The target is a DUF4936 family protein from Craterilacuibacter.

Target sequence: MTSLYIYYRPPQATAKLAQKISAMQAALAQESGIQGQLLRRCDDANTWMEVYPGIKQREVFGQALAQLLACHGLDEACGERHAEWFEYWPLEGTED

Starting binder sequence: GWRSELSEEDQRRVERLVRSMEEAQGPEALEDEENVERAIEALYLFIGEGYDREEFARLVRRRIEEVYEELLREER

Predicted complex (target, then binder):
């Protein structure tokens, strides 16, 4: 089970862009059951972060996100998107 | 065997995505073949199991056209 963190500096960090990203995240949640969040960096409001927790099929989710981003007109709106995948680290008897 | 029609639930999922795309980009987004293809790809990843890929695309395109026509009537 993994989480996806995507950060970027959109060329135009507008409320309209944030609303489009939020709409895409809602569509993805409807299909995947995974509700994303959109955050702004505290010390730099032009740096944004998307967070998608609890992903079970990393490749399927990544492909779906890419397709939904495209069909919401967001392909180039974010600038370069930096994706980082993190897995849950069971420190004590949490699985099996 | 292969599934040959969309369930009512799957039809609603198509409709929700189509309306989200229209909200984000306006109804013209649904006339853009690239956008429609992207939506079909996204839906196939979640609800395409048991469908022939080409048949799924055909069924979803027909549903998208129905929703698009409904959206146009709502704006009159």
């Amino acid at each position: 089970m993994t989480s996806l963190y995507i950060y970027y500096r959109p060329p135009q960090a507008t409320a309209k862009l944030a609303q489009k990203i939020s709409a895409m995240q809602a569509a993805l949640a409807q299909e995947s059951g995974i509700q994303g969040q959109l955050l702004r960096r505290c010390d730099d409001a032009n740096t944004w972060m998307e967070v998608y927790p609890g992903i079970k099929q990393r490749e399927v989710f990544g492909q779906a996100l890419a397709q939904l981003l495209a069909c919401h007109g967001l392909d180039e709106a974010c600038g370069e998107r930096h994706a980082e995948w993190f897995e849950y680290w069971p420190l004590e008897g949490t699985e099996d | 065997g292969w599934r040959s029609e969309l369930s009512e639930e799957d039809q609603r999922r198509v409709e929700r995505l189509v309306r989200s795309m229209e909200e984000a980009q306006g109804p013209e987004a649904l006339e853009d073949e690239e956008n429609v293809e992207r939506a079909i790809e996204a839906l196939y990843l979640f609800i395409g199991e048991g469908y022939d890929r080409e048949e799924f695309a055909r069924l979803v395109r027909r549903r998208i056209e129905e929703v698009y026509e409904e959206l146009l009537r709502e704006e009159r």

All structures and effects described here were computed, and none was measured in an experiment.

## Design 1: Position 20

Asparagine in place of Ser20, in the binder's first helix, greatly reduced predicted binding. The serine had hydrogen-bonded to target His72, whereas the mutant could not be placed on the target with confidence. Asparagine can also form hydrogen bonds, but its larger amide may not fit where the short hydroxyl did. The starting design remained the parent.

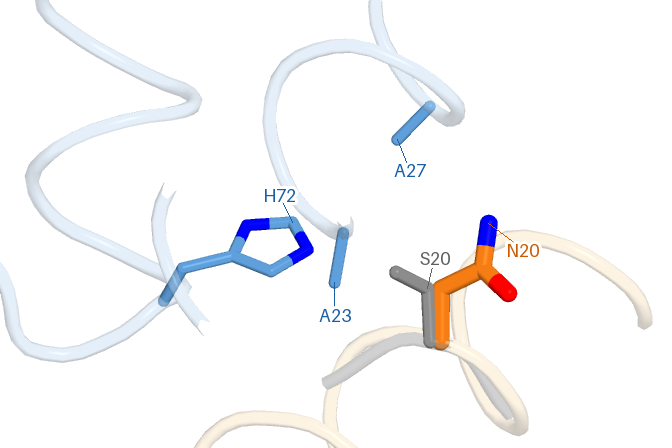
Asparagine in place of Ser20, overlaid on the parent's pose near Ala23, Ala27 and His72, with the old side chain gray, the new one orange and target residues blue. The close-ups each come from a single predicted structure, whose polar contacts are dashed; the discussion ignores those that don't recur across predictions.

## Design 2: Position 42

Glycine in place of Ala42, in the third helix, was computed to be strongly unfavorable. The alanine methyl had rested against target Leu68, and no reliable binding mode emerged without it. Glycine both removes that nonpolar contact and tends to loosen a helix, and either could explain the loss. Ala42 stayed.

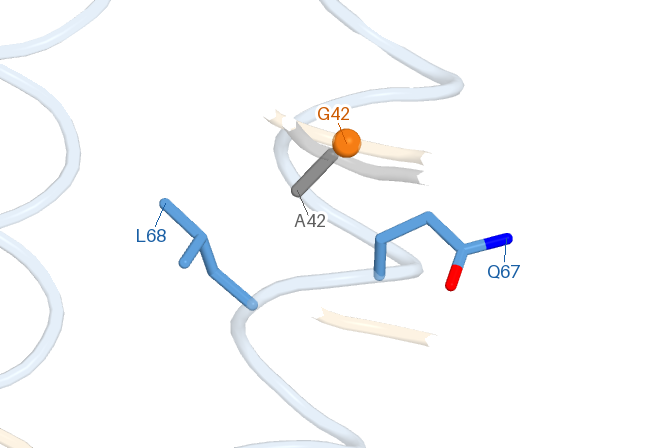
Glycine in place of binder Ala42, beside target Gln67 and Leu68.

## Design 3: Positions 38, 39, 43 and 47

This design put threonine in place of Arg38, aspartate in place of Ala39, asparagine in place of Leu43 and histidine in place of Ile47. Predicted binding fell sharply, leaving no trustworthy model of the complex.

In the parent's third helix, Arg38 had hydrogen-bonded to target Gln67 and lain against Ala70 and Cys71, while Ala39 grazed Cys71. Leu43 and the loop residue Ile47 only brushed target Glu31. Lost arginine contacts or added polarity might be responsible, but the effects could not be separated, and the set was dropped.

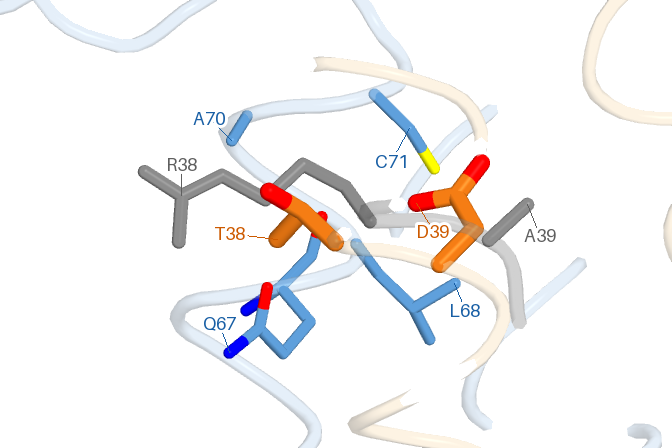
Threonine in place of Arg38 and aspartate in place of Ala39, overlaid on the parent's pose near target Gln67, Leu68, Ala70 and Cys71.

## Design 4: Position 46

With leucine in place of Phe46, in the third helix, predicted binding improved. The phenyl ring had contacted target Glu31, Ser32 and Ala64. Leucine kept Glu31 and Ala64 but exchanged Ser32 for Leu28, suggesting that a branched aliphatic side chain fits better against the nonpolar surface here. Elsewhere, binder Arg16 gained a salt bridge to target Glu31, and binder Arg38 lost its hydrogen bond to Gln67. This design became the parent.

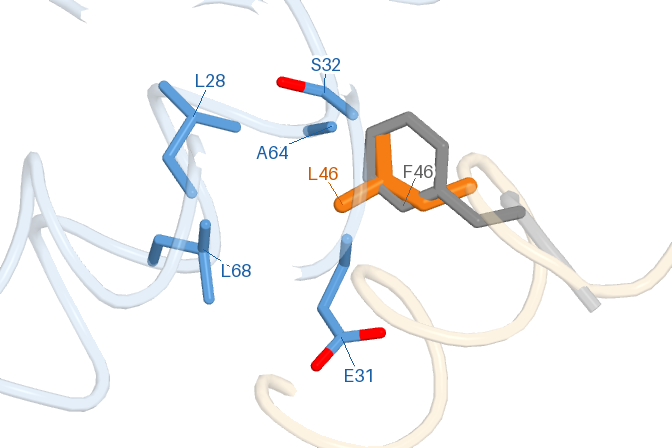
Leucine in place of binder Phe46, among target Leu28, Glu31, Ser32, Ala64 and Leu68.

## Design 5: Position 38

Asparagine in place of Arg38 left predicted binding essentially unchanged. In this parent the arginine lay against target Ala70. The asparagine touched both Ala70 and Cys71, and neighboring binder Ala39 also settled onto Cys71. A long, positive side chain was apparently dispensable here, but with no clear gain the parent was retained.

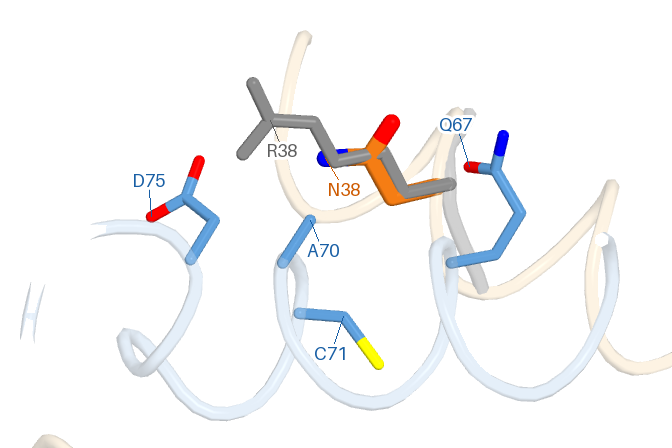
Asparagine in place of binder Arg38, near target Gln67, Ala70, Cys71 and Asp75.

## Design 6: Position 21

Threonine in place of Met21, in the first helix, reduced predicted binding. Both side chains contacted target Cys71, and binder Asn35 even gained a hydrogen bond to that cysteine's backbone, so the contacts alone do not explain the result. Flexible, nonpolar methionine may cover the cysteine better than a short, β-branched residue can. The methionine was kept.

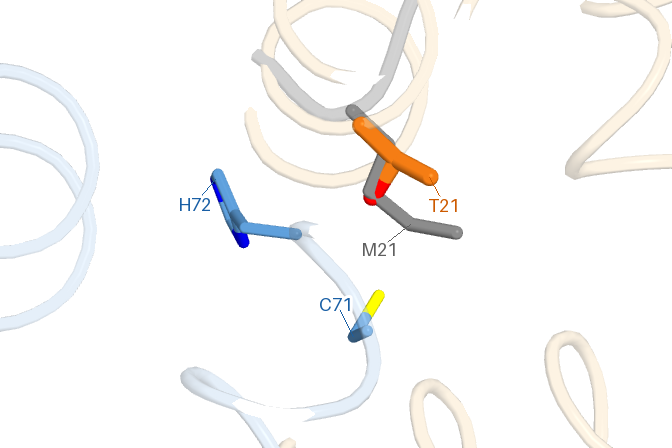
Threonine in place of binder Met21, beside target Cys71 and His72.

## Design 7: Positions 16, 17, 38 and 39

Alanine in place of Arg16, phenylalanine in place of Leu17, histidine in place of Arg38 and glutamate in place of Ala39 were together computed to be highly unfavorable. The binder's position on the target became uncertain.

From the first helix, Arg16 had made a hydrogen bond to target Gln30 and the salt bridge to Glu31, while Leu17 met target Leu68. From the third, Arg38 had touched Ala70 and Ala39 had skimmed Cys71. Removing a charge pair and crowding nonpolar contacts are both plausible causes, though no single mutation could be blamed. None was carried forward.

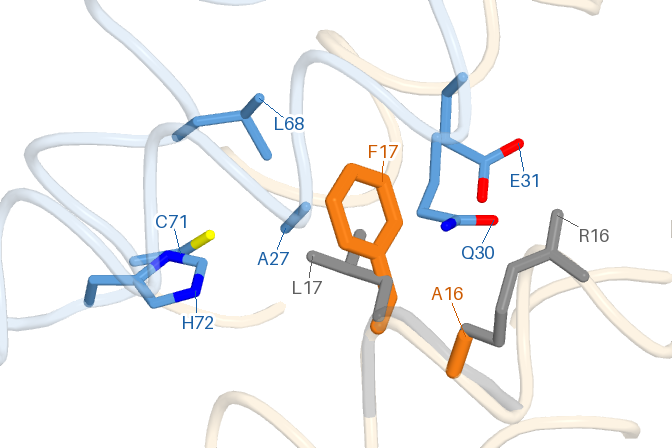
Phenylalanine in place of Leu17 and alanine in place of Arg16, overlaid on the parent's pose near target Ala27, Gln30, Glu31, Leu68, Cys71 and His72.

## Design 8: Position 21

Predicted binding dropped steeply with arginine in place of Met21. Where methionine had covered target Cys71, the arginine mutant gave no dependable complex. Arginine has ample reach, but its charged tip is costly to shield from water. Taken with the threonine result, this suggested that the site prefers a side chain that is both long and nonpolar. The parent stood.

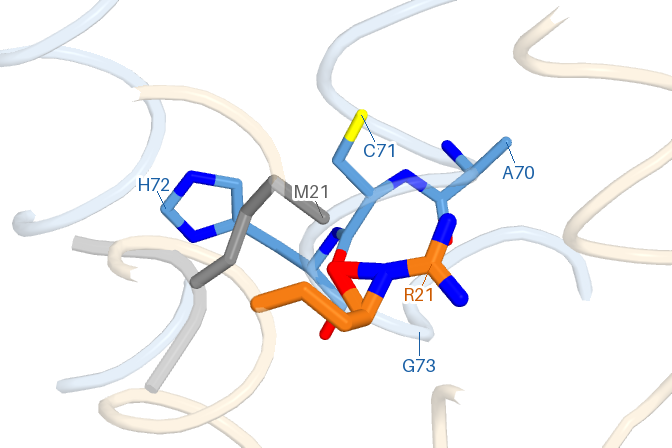
Arginine in place of binder Met21, near target Ala70, Cys71, His72 and Gly73.

## Design 9: Positions 25, 36, 45 and 63

The mutations were arginine in place of Gln25, proline in place of Val36, phenylalanine in place of Leu45 and histidine in place of Arg63. They greatly reduced predicted binding, and no convincing pose was found.

Gln25, in the first helix, had hydrogen-bonded to the backbone of target Cys71 and touched His72 and Gly73. Leu45, in the third, had sat on target Val60, Gln63 and Ala64. Binder Val36 and Arg63, in the third and fourth helices, had no persistent target contacts, although proline could distort a helix regardless. The cause remained unresolved, and the combination was discarded.

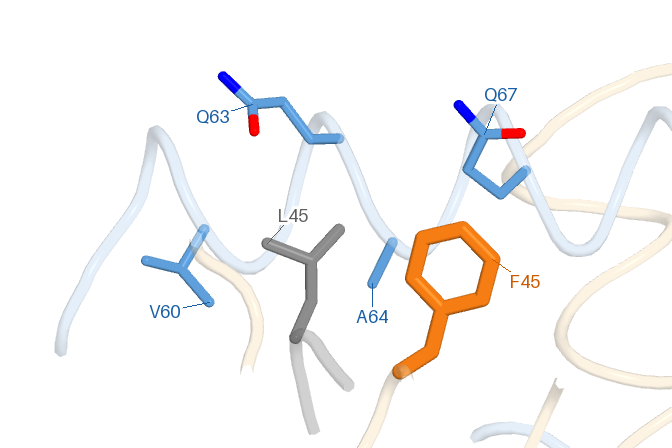
Phenylalanine in place of Leu45, overlaid on the parent's pose near target Val60, Gln63, Ala64 and Gln67.

## Design 10: Position 39

Valine in place of Ala39, in the third helix, was computed to be markedly unfavorable. Like alanine, it made only glancing contact with target Cys71. Binder Arg38 gained contact with Cys71, while binder Leu46 lost target Leu28. These modest shifts hardly account for so large a penalty, though the branched side chain may have disturbed the helix or its seating. Alanine was retained.

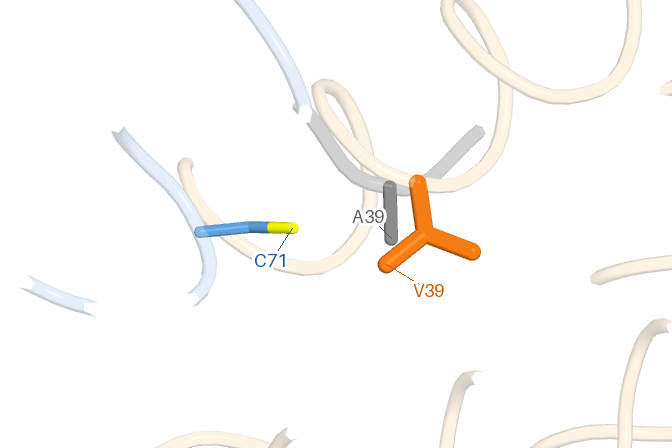
Valine in place of binder Ala39, beside target Cys71.

## Design 11: Position 17

Tyrosine in place of Leu17 cut predicted binding severely. The leucine had packed from the first helix against target Leu68, and the mutant had no well-defined pose. A bulky ring with a polar hydroxyl probably suits this aliphatic contact poorly. The earlier design containing phenylalanine here was consistent with a size limit, although it carried other mutations. Leu17 stayed.

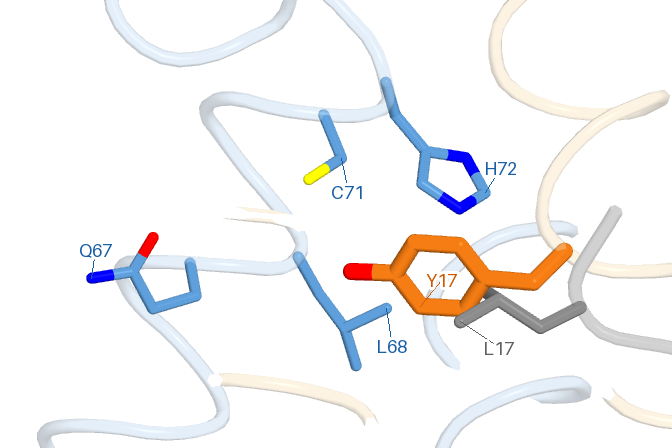
Tyrosine in place of binder Leu17, near target Gln67, Leu68, Cys71 and His72.

## Design 12: Position 45

Alanine in place of Leu45 was computed to be unfavorable. Leucine had spanned target Val60, Gln63 and Ala64, whereas alanine scarcely reached Val60 and Ala64 and lost Gln63 altogether. The penalty most likely came from leaving this largely nonpolar patch uncovered, and the mutation was not kept.

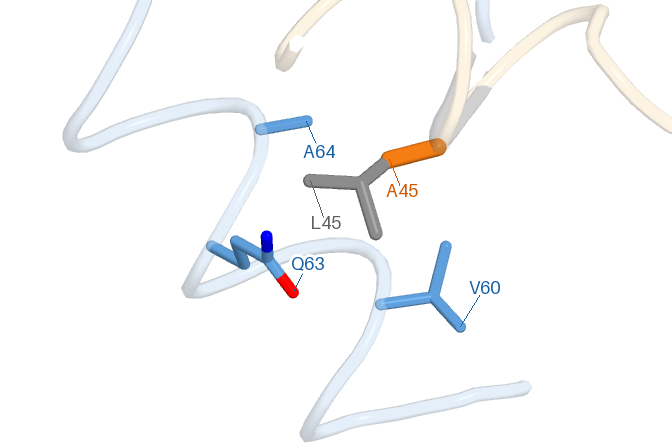
Alanine in place of binder Leu45, facing target Val60, Gln63 and Ala64.

## Design 13: Position 47

Tryptophan in place of Ile47, in the loop after the third helix, improved predicted binding. Isoleucine had hardly reached target Glu31, but tryptophan lay against it and formed a hydrogen bond. Binder Leu43 also came into contact with that glutamate. An indole offers a broad face and an NH donor, which plausibly complement glutamate's aliphatic stem and carboxylate. This design, carrying Leu46 and Trp47, became the parent.

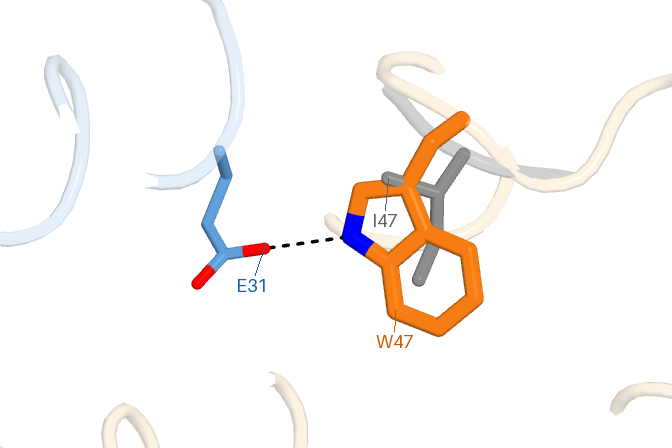
Tryptophan in place of binder Ile47, beside target Glu31.

## Design 14: Position 35

Arginine in place of Asn35, in the third helix, made no appreciable difference to predicted binding. Asparagine had brushed target Ala70 and Cys71, and arginine packed against Cys71, as did binder Arg38 and Ala39. Binder Gln25 traded its packing on target Gly73 for a hydrogen bond to that residue's backbone. However, binder Ala24 lost target His72, and Arg38 no longer packed on Gln67. Gains and losses may have canceled, and the parent was kept.

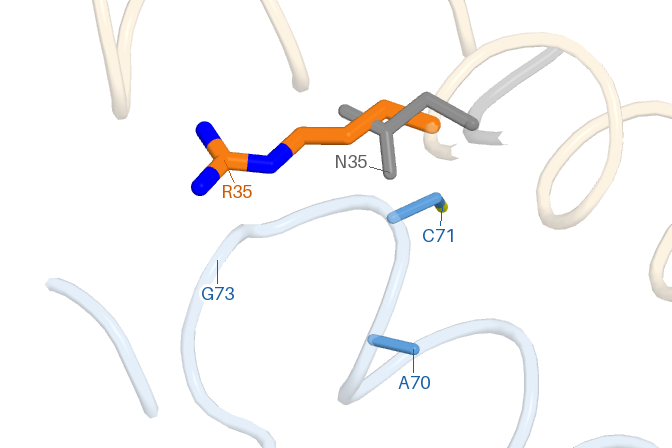
Arginine in place of binder Asn35, near target Ala70, Cys71 and Gly73.

## Design 15: Positions 4, 24, 35 and 38

Lysine in place of Ser4, valine in place of Ala24, arginine in place of Asn35 and asparagine in place of Arg38 were computed to be favorable in combination.

Position 4, in a loop, made no lasting target contact with either residue. In the first helix, Val24 kept alanine's contact with target His72 and added Lys20. Arg35 again packed on Cys71. Asn38 preserved the hydrogen bond to Gln67 that arginine had regained in this parent, and packed on Ala70 and Cys71 instead of Gln67 and Ala70.

Elsewhere, binder Gln25 again swapped packing on target Gly73 for a backbone hydrogen bond, Ala39 gained Cys71 and Ala42 gained Gln67, while Leu43 and Leu46 lost Glu31. Closer coverage around Cys71 and His72 may explain the improvement. Arg35 and Asn38 had each been neutral alone, the latter in an earlier parent, and no individual mutation could be credited. All four passed into the new parent.

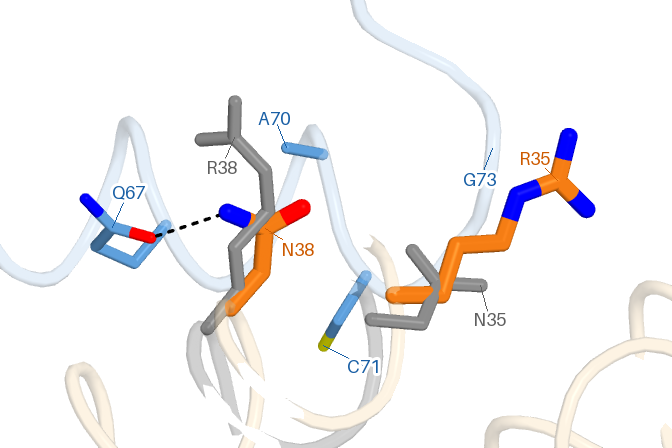
Asparagine in place of binder Arg38 and arginine in place of Asn35, near target Gln67, Ala70, Cys71 and Gly73.

## Design 16: Position 24

With glutamine in place of Val24, predicted binding stayed about level. Valine had touched target Lys20 and His72, whereas glutamine lay against Ala23. The position seemed to tolerate either arrangement, which argued against valine's particular contacts being essential. Valine was retained.

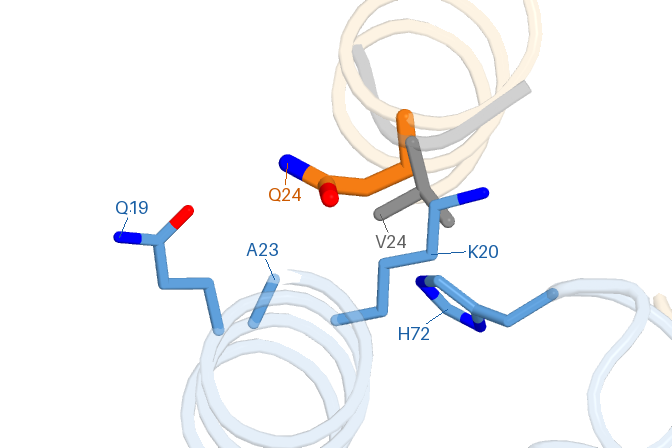
Glutamine in place of binder Val24, near target Gln19, Lys20, Ala23 and His72.

## What the target favors

Design 15 was the best overall, with a confidently modeled interface and predicted binding far better than at the start. It carried the new residues Lys4, Val24, Arg35, Asn38, Leu46 and Trp47.

Final binder sequence: GWRKELSEEDQRRVERLVRSMEEVQGPEALEDEERVENAIEALYLLWGEGYDREEFARLVRRRIEEVYEELLREER

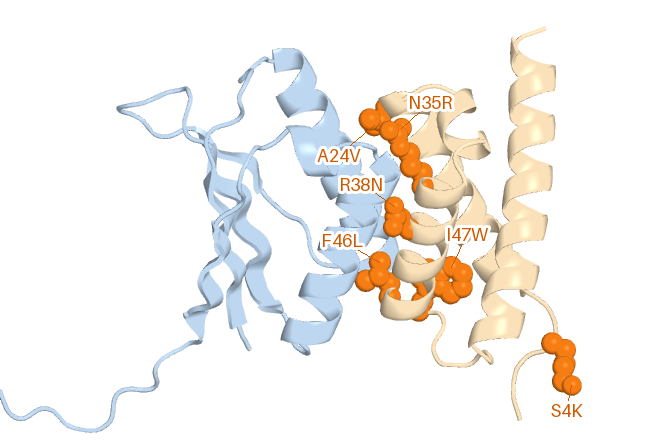
The final complex, with the target pale blue, the binder pale orange and side chains that differ from the start as orange spheres.

The predictions favor closely sized nonpolar side chains on the binder's first and third helices. Leu17 and Ala42 meet target Leu68, Met21 and Ala39 meet Cys71, Leu45 covers Val60, Gln63 and Ala64, and Leu46 reaches Leu28 and Ala64.

Around these, the models favor well-placed polar groups: a small hydroxyl at binder position 20 for target His72, Gln25 for the backbone of Cys71 and Gly73, and Arg16 and Trp47 for Glu31. Arg16 and Gln25 were never mutated alone, so their importance is inferred. Binder positions 24, 35 and 38 appear more permissive, with Asn38 able to hydrogen-bond to target Gln67.

The predictions argue against enlarging binder Ser20 or Ala39, placing an aromatic ring at 17 or 46, putting a polar or charged residue at 21, and trimming the side chain at 42 or 45.